Designing a minibinder for an archaeal histone

An arginine juts from a helix at this archaeal histone's binding site, a positive charge beside a largely hydrophobic surface. The starting design, a 66-residue minibinder, meets it with its second helix and lays its third along the hydrophobic stretch. Nothing here was tested at the bench: structures and binding effects alike are computed.

Target: MAIKKLKKETVQTEKKQTTPKKERKNLIIPESVAIRLFKVAGAPRVSKEARDALLNLIAKYGRDVAERAVKFSKHAKRQTITSEDIKLALE

Starting binder: MIKLSKKMLKLAEKLAEVFVNGSDEDVEEILEEIEEEAEEEDEDEEATLITAIAYAFANNIISANS

Folding the sequences together gives this model.
């Protein structure tokens, strides 16, 4: 029963392949957005960690929406994504 | 998430542009317009803001991939 776990433990190809990510200006959500959202919700003072957490959640949601919009255009056999595809992805 | 009116969608598209090309003041101005429009439409301000921001970011993601 001597289990050869070693071959499962051999993580020899975990490449540190994270290239220097150039932060594209198109793919950011300004921090002031989070500040405003918290203000509207009644929290005028918010830590930076809380602002960053909210921004990350919104960004994940926005990426999911974009992916769904792409799928809608492909199902319609179109190569151009329209605002209608994004609107539908929000629903 | 709520549905965005056509007027609100235009505001969200402006927001997408100022996310990329605008100053922090430009962003704040558009967010204020969205809040005012949500109030006029008798919509939840928080939900409307979140939805419009998500739309704007998704729009920018799609544009960046073209």
């Amino acid at each position: 029963m001597a289990i050869k776990k070693l071959k499962k433990e051999t993580v020899q190809t975990e490449k540190k392949q994270t290239t220097p990510k150039k932060e594209r200006k198109n793919l950011i959500i300004p921090e002031s957005v989070a500040i405003r959202l918290f203000k509207v919700a009644g929290a005028p003072r918010v830590s930076k960690e809380a602002r960053d957490a909210l921004l990350n959640l919104i960004a994940k949601y926005g990426r999911d929406v974009a992916e769904r919009a792409v799928k809608f255009s492909k199902h319609a056999k179109r190569q151009t994504i329209t605002s209608e595809d994004i609107k539908l992805a929000l629903e | 998430m709520i549905k965005l009116s056509k007027k609100m969608l235009k505001l969200a598209e402006k927001l997408a542009e100022v996310f990329v090309n605008g100053s922090d003041e430009d962003v704040e101005e558009i967010l204020e317009e969205i809040e005012e429009e949500a109030e006029e439409e008798d919509e939840d301000e928080e939900a409307t803001l979140i939805t419009a921001i998500a739309y704007a970011f998704a729009n920018n993601i799609i544009s960046a991939n073209s």

Mutations are always in the binder, and each variant is compared with the working design, the best so far.

1. What do Met1Val and Leu31Glu do together? They are predicted to impair binding severely, and the variant has no reliable pose. Met1 lay against the target's Tyr61, and Leu31, in helix 2, against its Val33 and Arg36. A charge beside Val33 may be costly, but neither mutation is tested alone.

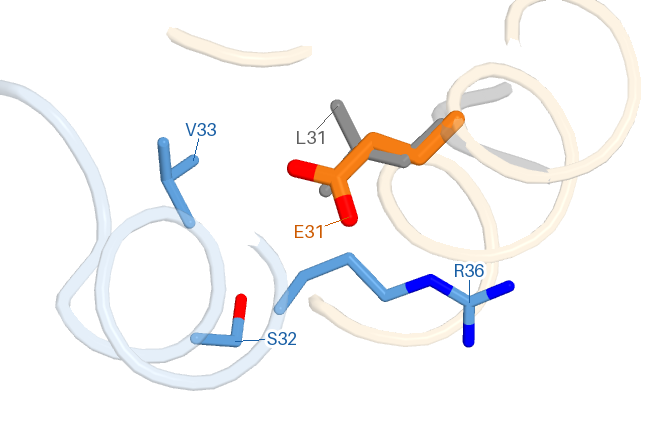
Leu31Glu laid onto the earlier pose near target Ser32, Val33 and Arg36, with the old side chain gray, the new orange and target residues blue. Dashes in these pictures mark polar contacts in a single prediction; a bond that most other predictions lack is treated as absent in the text.

2. How do Phe57Lys and Ala58His fare in helix 3? They come out far behind in the prediction. Phe57 nestled among the target's Leu27, Ile28, Ile29, Ala59 and Gly62, and Ala58 against its Val65 and Ala66. The binder can no longer be placed with confidence, perhaps because these close quarters resist added charge or bulk.

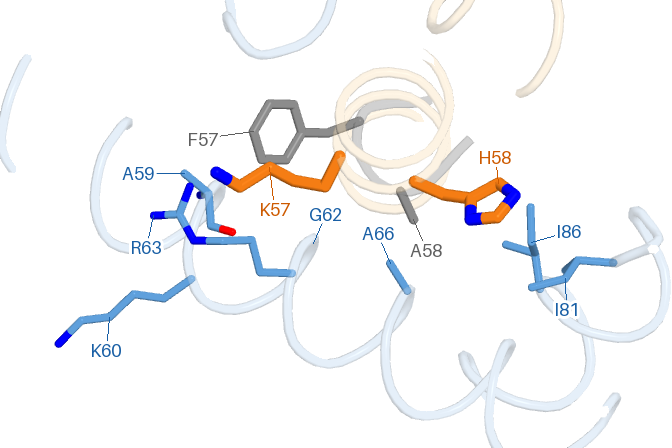
Phe57Lys and Ala58His laid onto the earlier pose near target Ala59, Gly62 and Ala66.

3. Does Ile62Val matter? Predicted binding is about the same, so the mutation is not kept. At the end of helix 3, the shorter valine still touches the target's Ile81 and Ile86 but loses Ala66. The binder's Glu28 also loses its salt bridge to target Arg36, apparently at little cost.

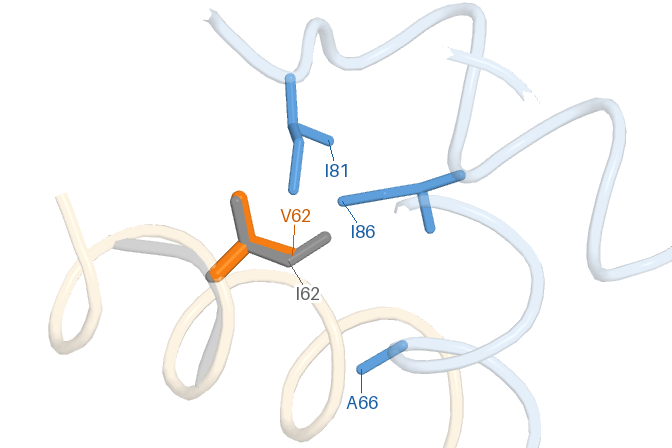
Ile62Val near target Ala66, Ile81 and Ile86, with the old binder laid onto the new pose.

4. What happens with Glu35Pro? Predicted binding is much weaker, with no dependable pose. Glu35 formed a salt bridge with the target's Arg36 and leaned on its Val40. Proline lacks a backbone hydrogen-bond donor and probably disrupts helix 2.

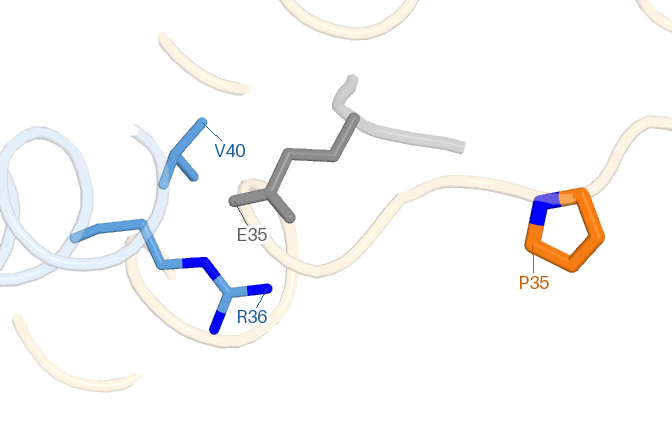
Glu35Pro laid onto the earlier pose near target Arg36 and Val40.

5. What about Val20Ala with Glu32Leu? The prediction hardly moves, and neither is kept. Alanine in helix 1 still reaches the target's Asn26. Leucine rests against its Arg36 without the salt bridge Glu32 made, suggesting that this charge pair is dispensable.

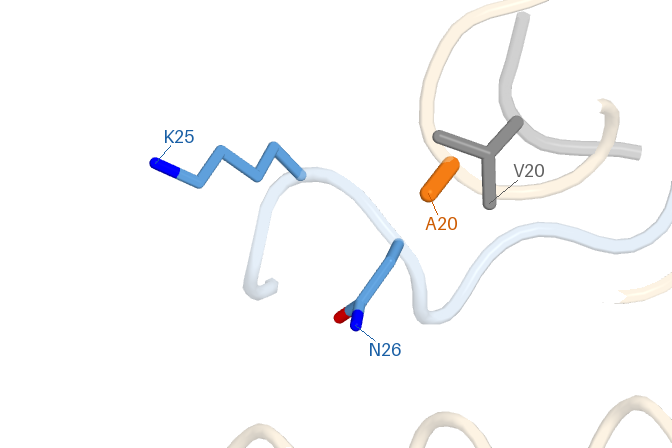
Val20Ala near target Lys25 and Asn26.

6. Does Glu32Asp make a difference? It comes out level in the prediction, so Glu32 stays. The shorter aspartate keeps the salt bridge to the target's Arg36 but no longer lies along it.

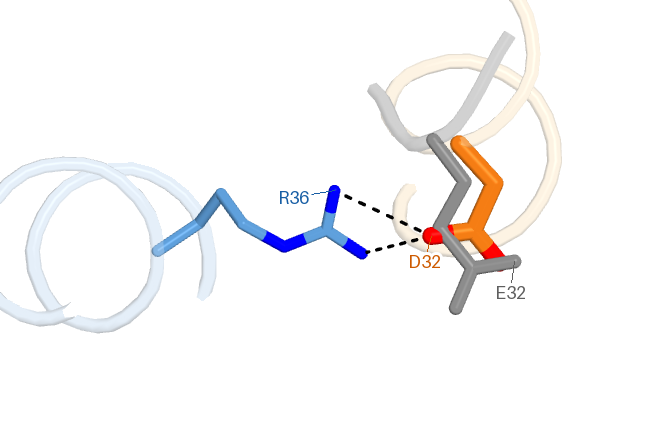
Glu32Asp beside target Arg36.

7. What follows from Leu31Asp and Glu35Trp? Predicted binding is weaker, and the pose is uncertain. An acid replaces the leucine that covered the target's Val33, and a bulky ring replaces a salt-bridge partner of its Arg36. Both variants with an acid at 31 fall behind, although each carries another mutation.

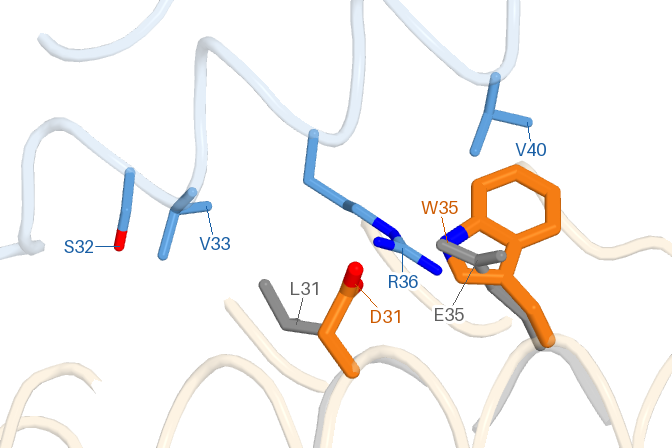
Leu31Asp and Glu35Trp laid onto the earlier pose near target Val33, Arg36 and Val40.

8. How does Glu32Gly with Glu46Tyr compare? Predicted binding is essentially unchanged, and the pair is set aside. Glycine gives up the salt bridge and only grazes the target's Arg36. In helix 3, Tyr46 adds the target's Leu37 to the Val40 and Ala41 that glutamate touched. A gain and a loss could be cancelling.

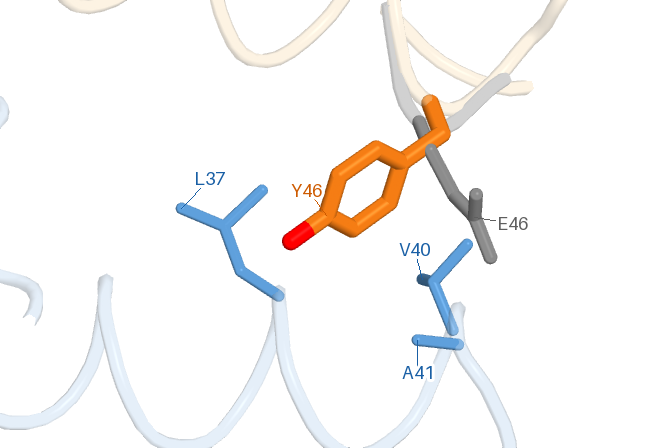
Glu46Tyr near target Leu37, Val40 and Ala41.

9. What comes of Glu35Tyr and Tyr55Leu? They are predicted to impair binding, and no trustworthy pose emerges. Position 35 loses the charge that paired with the target's Arg36, while 55, in helix 3, loses the ring that covered its Ile86 and Leu90. This variant cannot separate the two effects.

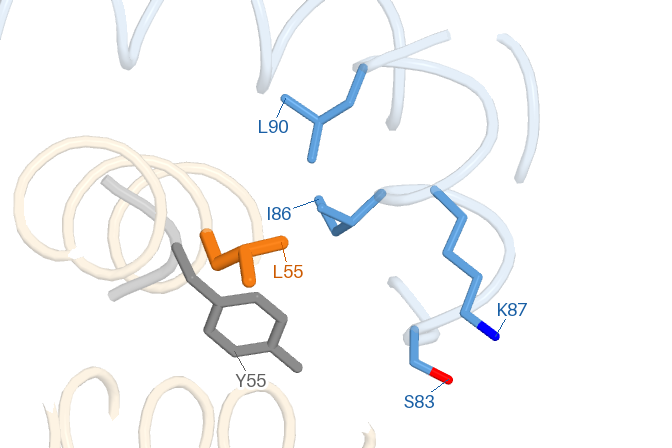
Tyr55Leu near target Ser83, Ile86, Lys87 and Leu90.

10. And Tyr55Phe alone? It ties in the prediction, leaving the working design as it was. Without the hydroxyl, the ring still covers the target's Ile86 and Leu90 and also meets Ser83. Elsewhere, the binder's Met1 reaches target Glu91 and its Glu45 reaches Val40, while the Glu28 salt bridge lapses.

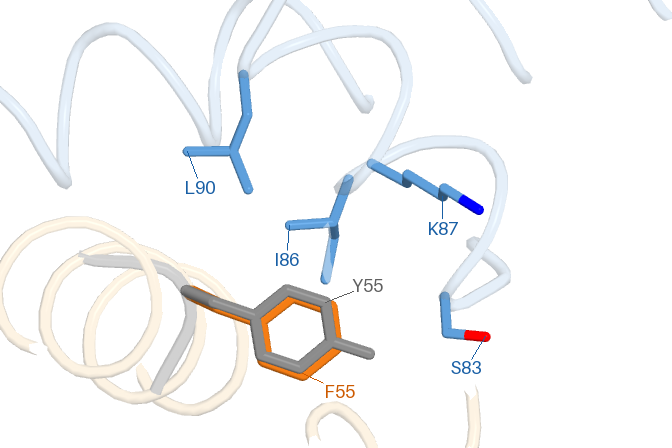
Tyr55Phe near target Ser83, Ile86, Lys87 and Leu90.

11. What do Phe57His and Asn59Tyr bring? They come out ahead in the prediction and enter the working design. His57 keeps a ring among the target's Leu27, Ile29, Ala59 and Gly62, though it loses Ile28. Tyr59 touches the target's Ile86, as asparagine did, perhaps covering it better. The binder's Val20 slips off target Asn26, and its Glu46 off Val40. Neither mutation can take the credit alone.

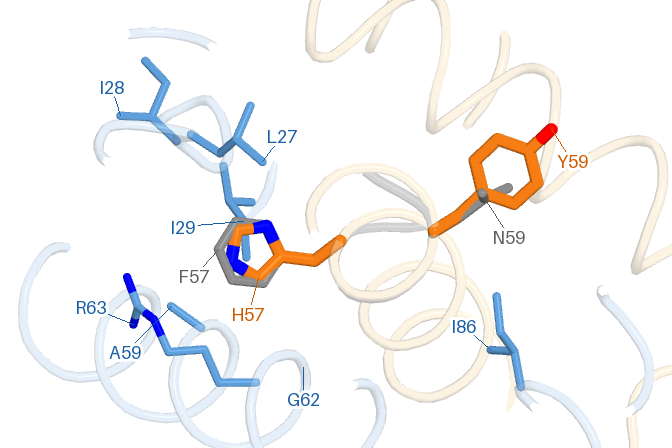
Phe57His and Asn59Tyr near target Leu27, Ile29, Ala59, Gly62 and Ile86.

12. Does combining Glu32Asp and Tyr55Phe change anything? Predicted binding holds steady, and neither is adopted. Asp32 preserves the salt bridge to the target's Arg36. Phe55 again adds target Ser83 to Ile86 and Leu90, and the binder's Glu13 gains a hydrogen bond to that serine. Extra contacts need not raise the prediction.

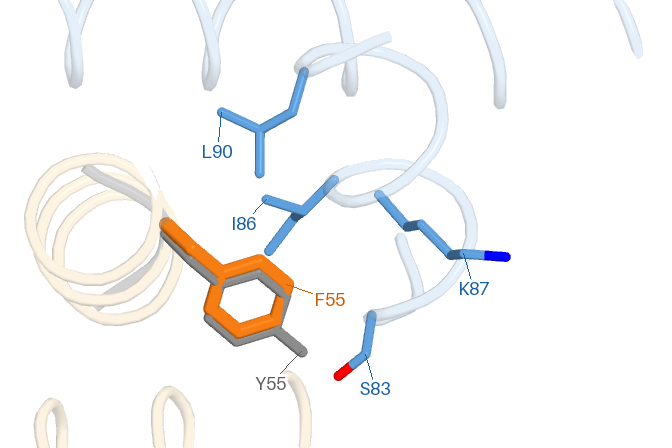
Tyr55Phe beside target Ser83, Ile86, Lys87 and Leu90.

13. Where do Leu4Phe and Phe19Tyr lead? They fall far behind in the prediction, with no convincing pose. Leu4, in a loop, only brushed the target's Lys87 and Leu90, whereas Phe19, in helix 1, sat against its Ile29, Pro30 and Val33. A hydroxyl may suit that nonpolar patch poorly, though the larger residue at 4 could also be responsible.

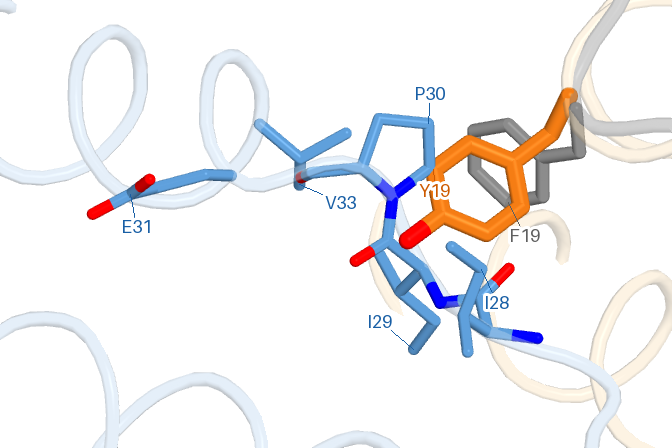
Phe19Tyr laid onto the earlier pose near target Ile29, Pro30 and Val33.

14. What is the effect of Met1His? It is predicted to improve binding and joins the working design. Methionine at the binder's tip touched the target's Tyr61, while histidine makes no lasting contact with the target. The contacts do not explain the gain.

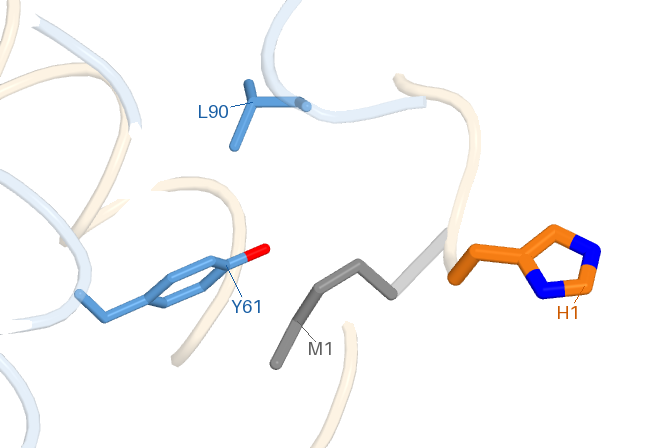
Met1His near target Tyr61 and Leu90.

15. How does Glu35Tyr do by itself? Predicted binding is much the same, so it is not retained. Tyrosine keeps the target's Val40 but lets go of Arg36. The binder's Glu46 regains Val40 and forms a hydrogen bond to the backbone of target Ala41. This points to Tyr55Leu as the likelier problem in variant 9, although the working design has since changed.

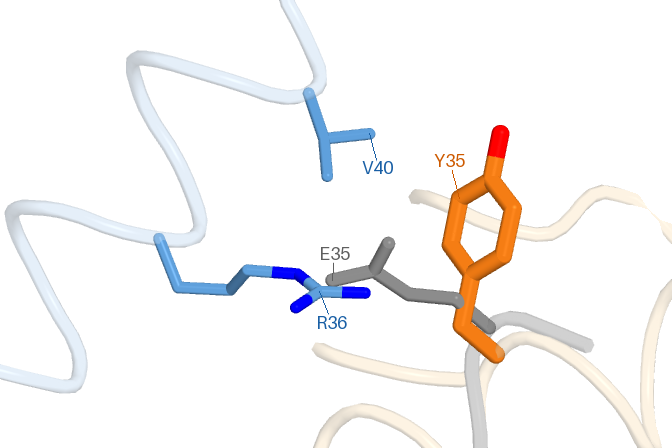
Glu35Tyr near target Arg36 and Val40.

16. What about Glu35Leu with Tyr55Phe? Predicted binding is stronger, and both are carried forward. Leu35 gives up the target's Arg36 and offers Val40 a nonpolar partner, while the binder's Leu49 loses touch with that valine. Phe55 meets target Ser83, Ile86 and Leu90, and the Glu13 hydrogen bond returns. Phe55 brought no gain earlier, which hints at leucine or the combination, but leucine is never tested alone.

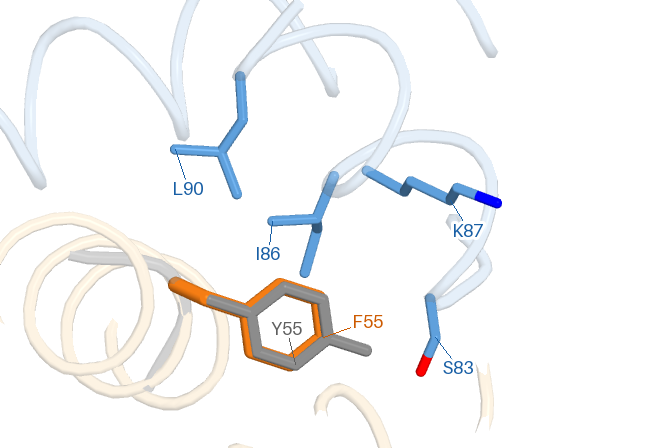
Tyr55Phe with target Ser83, Ile86, Lys87 and Leu90.

17. How does Glu46Ile fare? It comes out ahead in the prediction and is kept. In the working design, Glu46 only skimmed the target's Leu37, Val40 and Ala41, whereas isoleucine settles against Val40 and Ala41. A compact hydrophobic side chain probably fits this nonpolar spot better than an acid does.

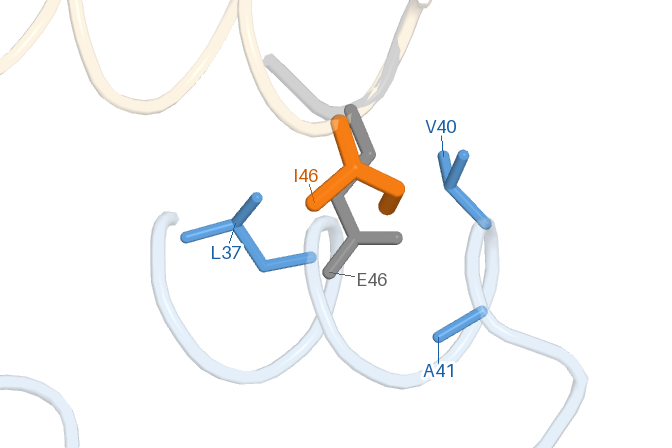
Glu46Ile near target Leu37, Val40 and Ala41.

The best design overall carries Met1His, Glu35Leu, Glu46Ile, Tyr55Phe, Phe57His and Asn59Tyr. It comes out far ahead of the start in the prediction, with a confidently modelled interface.

Final binder: HIKLSKKMLKLAEKLAEVFVNGSDEDVEEILEEILEEAEEEDEDEIATLITAIAFAHAYNIISANS

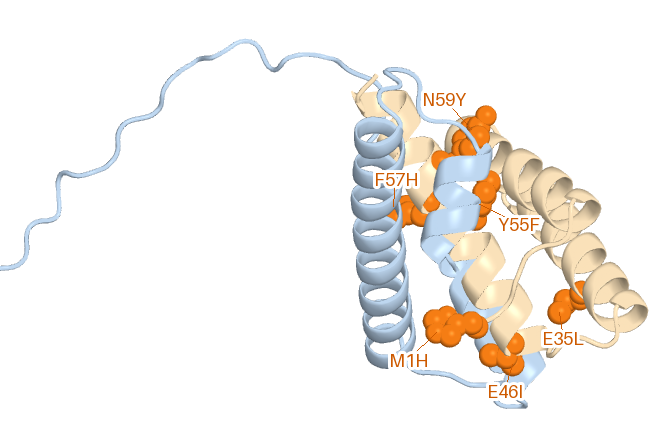
The whole final complex, with the target pale blue, the binder pale orange and side chains that differ from the start as orange spheres.

What does this target want? The predictions favor broad hydrophobic coverage, mostly from the binder's helix 3. They favor isoleucine at 46 and, with Phe55, leucine at 35 around the target's Val40. Aromatic rings suit 55 and 59 over its Ile86, and a ring at 57 suits the hollow by its Leu27 and Ile29. The binder's Phe19 and Leu31 are worth keeping against target Val33, as is the small Ala58 against Val65 and Ala66, while 62 accepts isoleucine or valine. Histidine is favored at position 1 for unclear reasons.

Salt bridges to the target's Arg36 appear individually expendable, and binder position 32 tolerates varied side chains. The predictions argue against proline at 35. Less certainly, since each came with a second mutation, they argue against acids at 31, lysine at 57, histidine at 58, leucine at 55, tyrosine at 19 and phenylalanine at 4.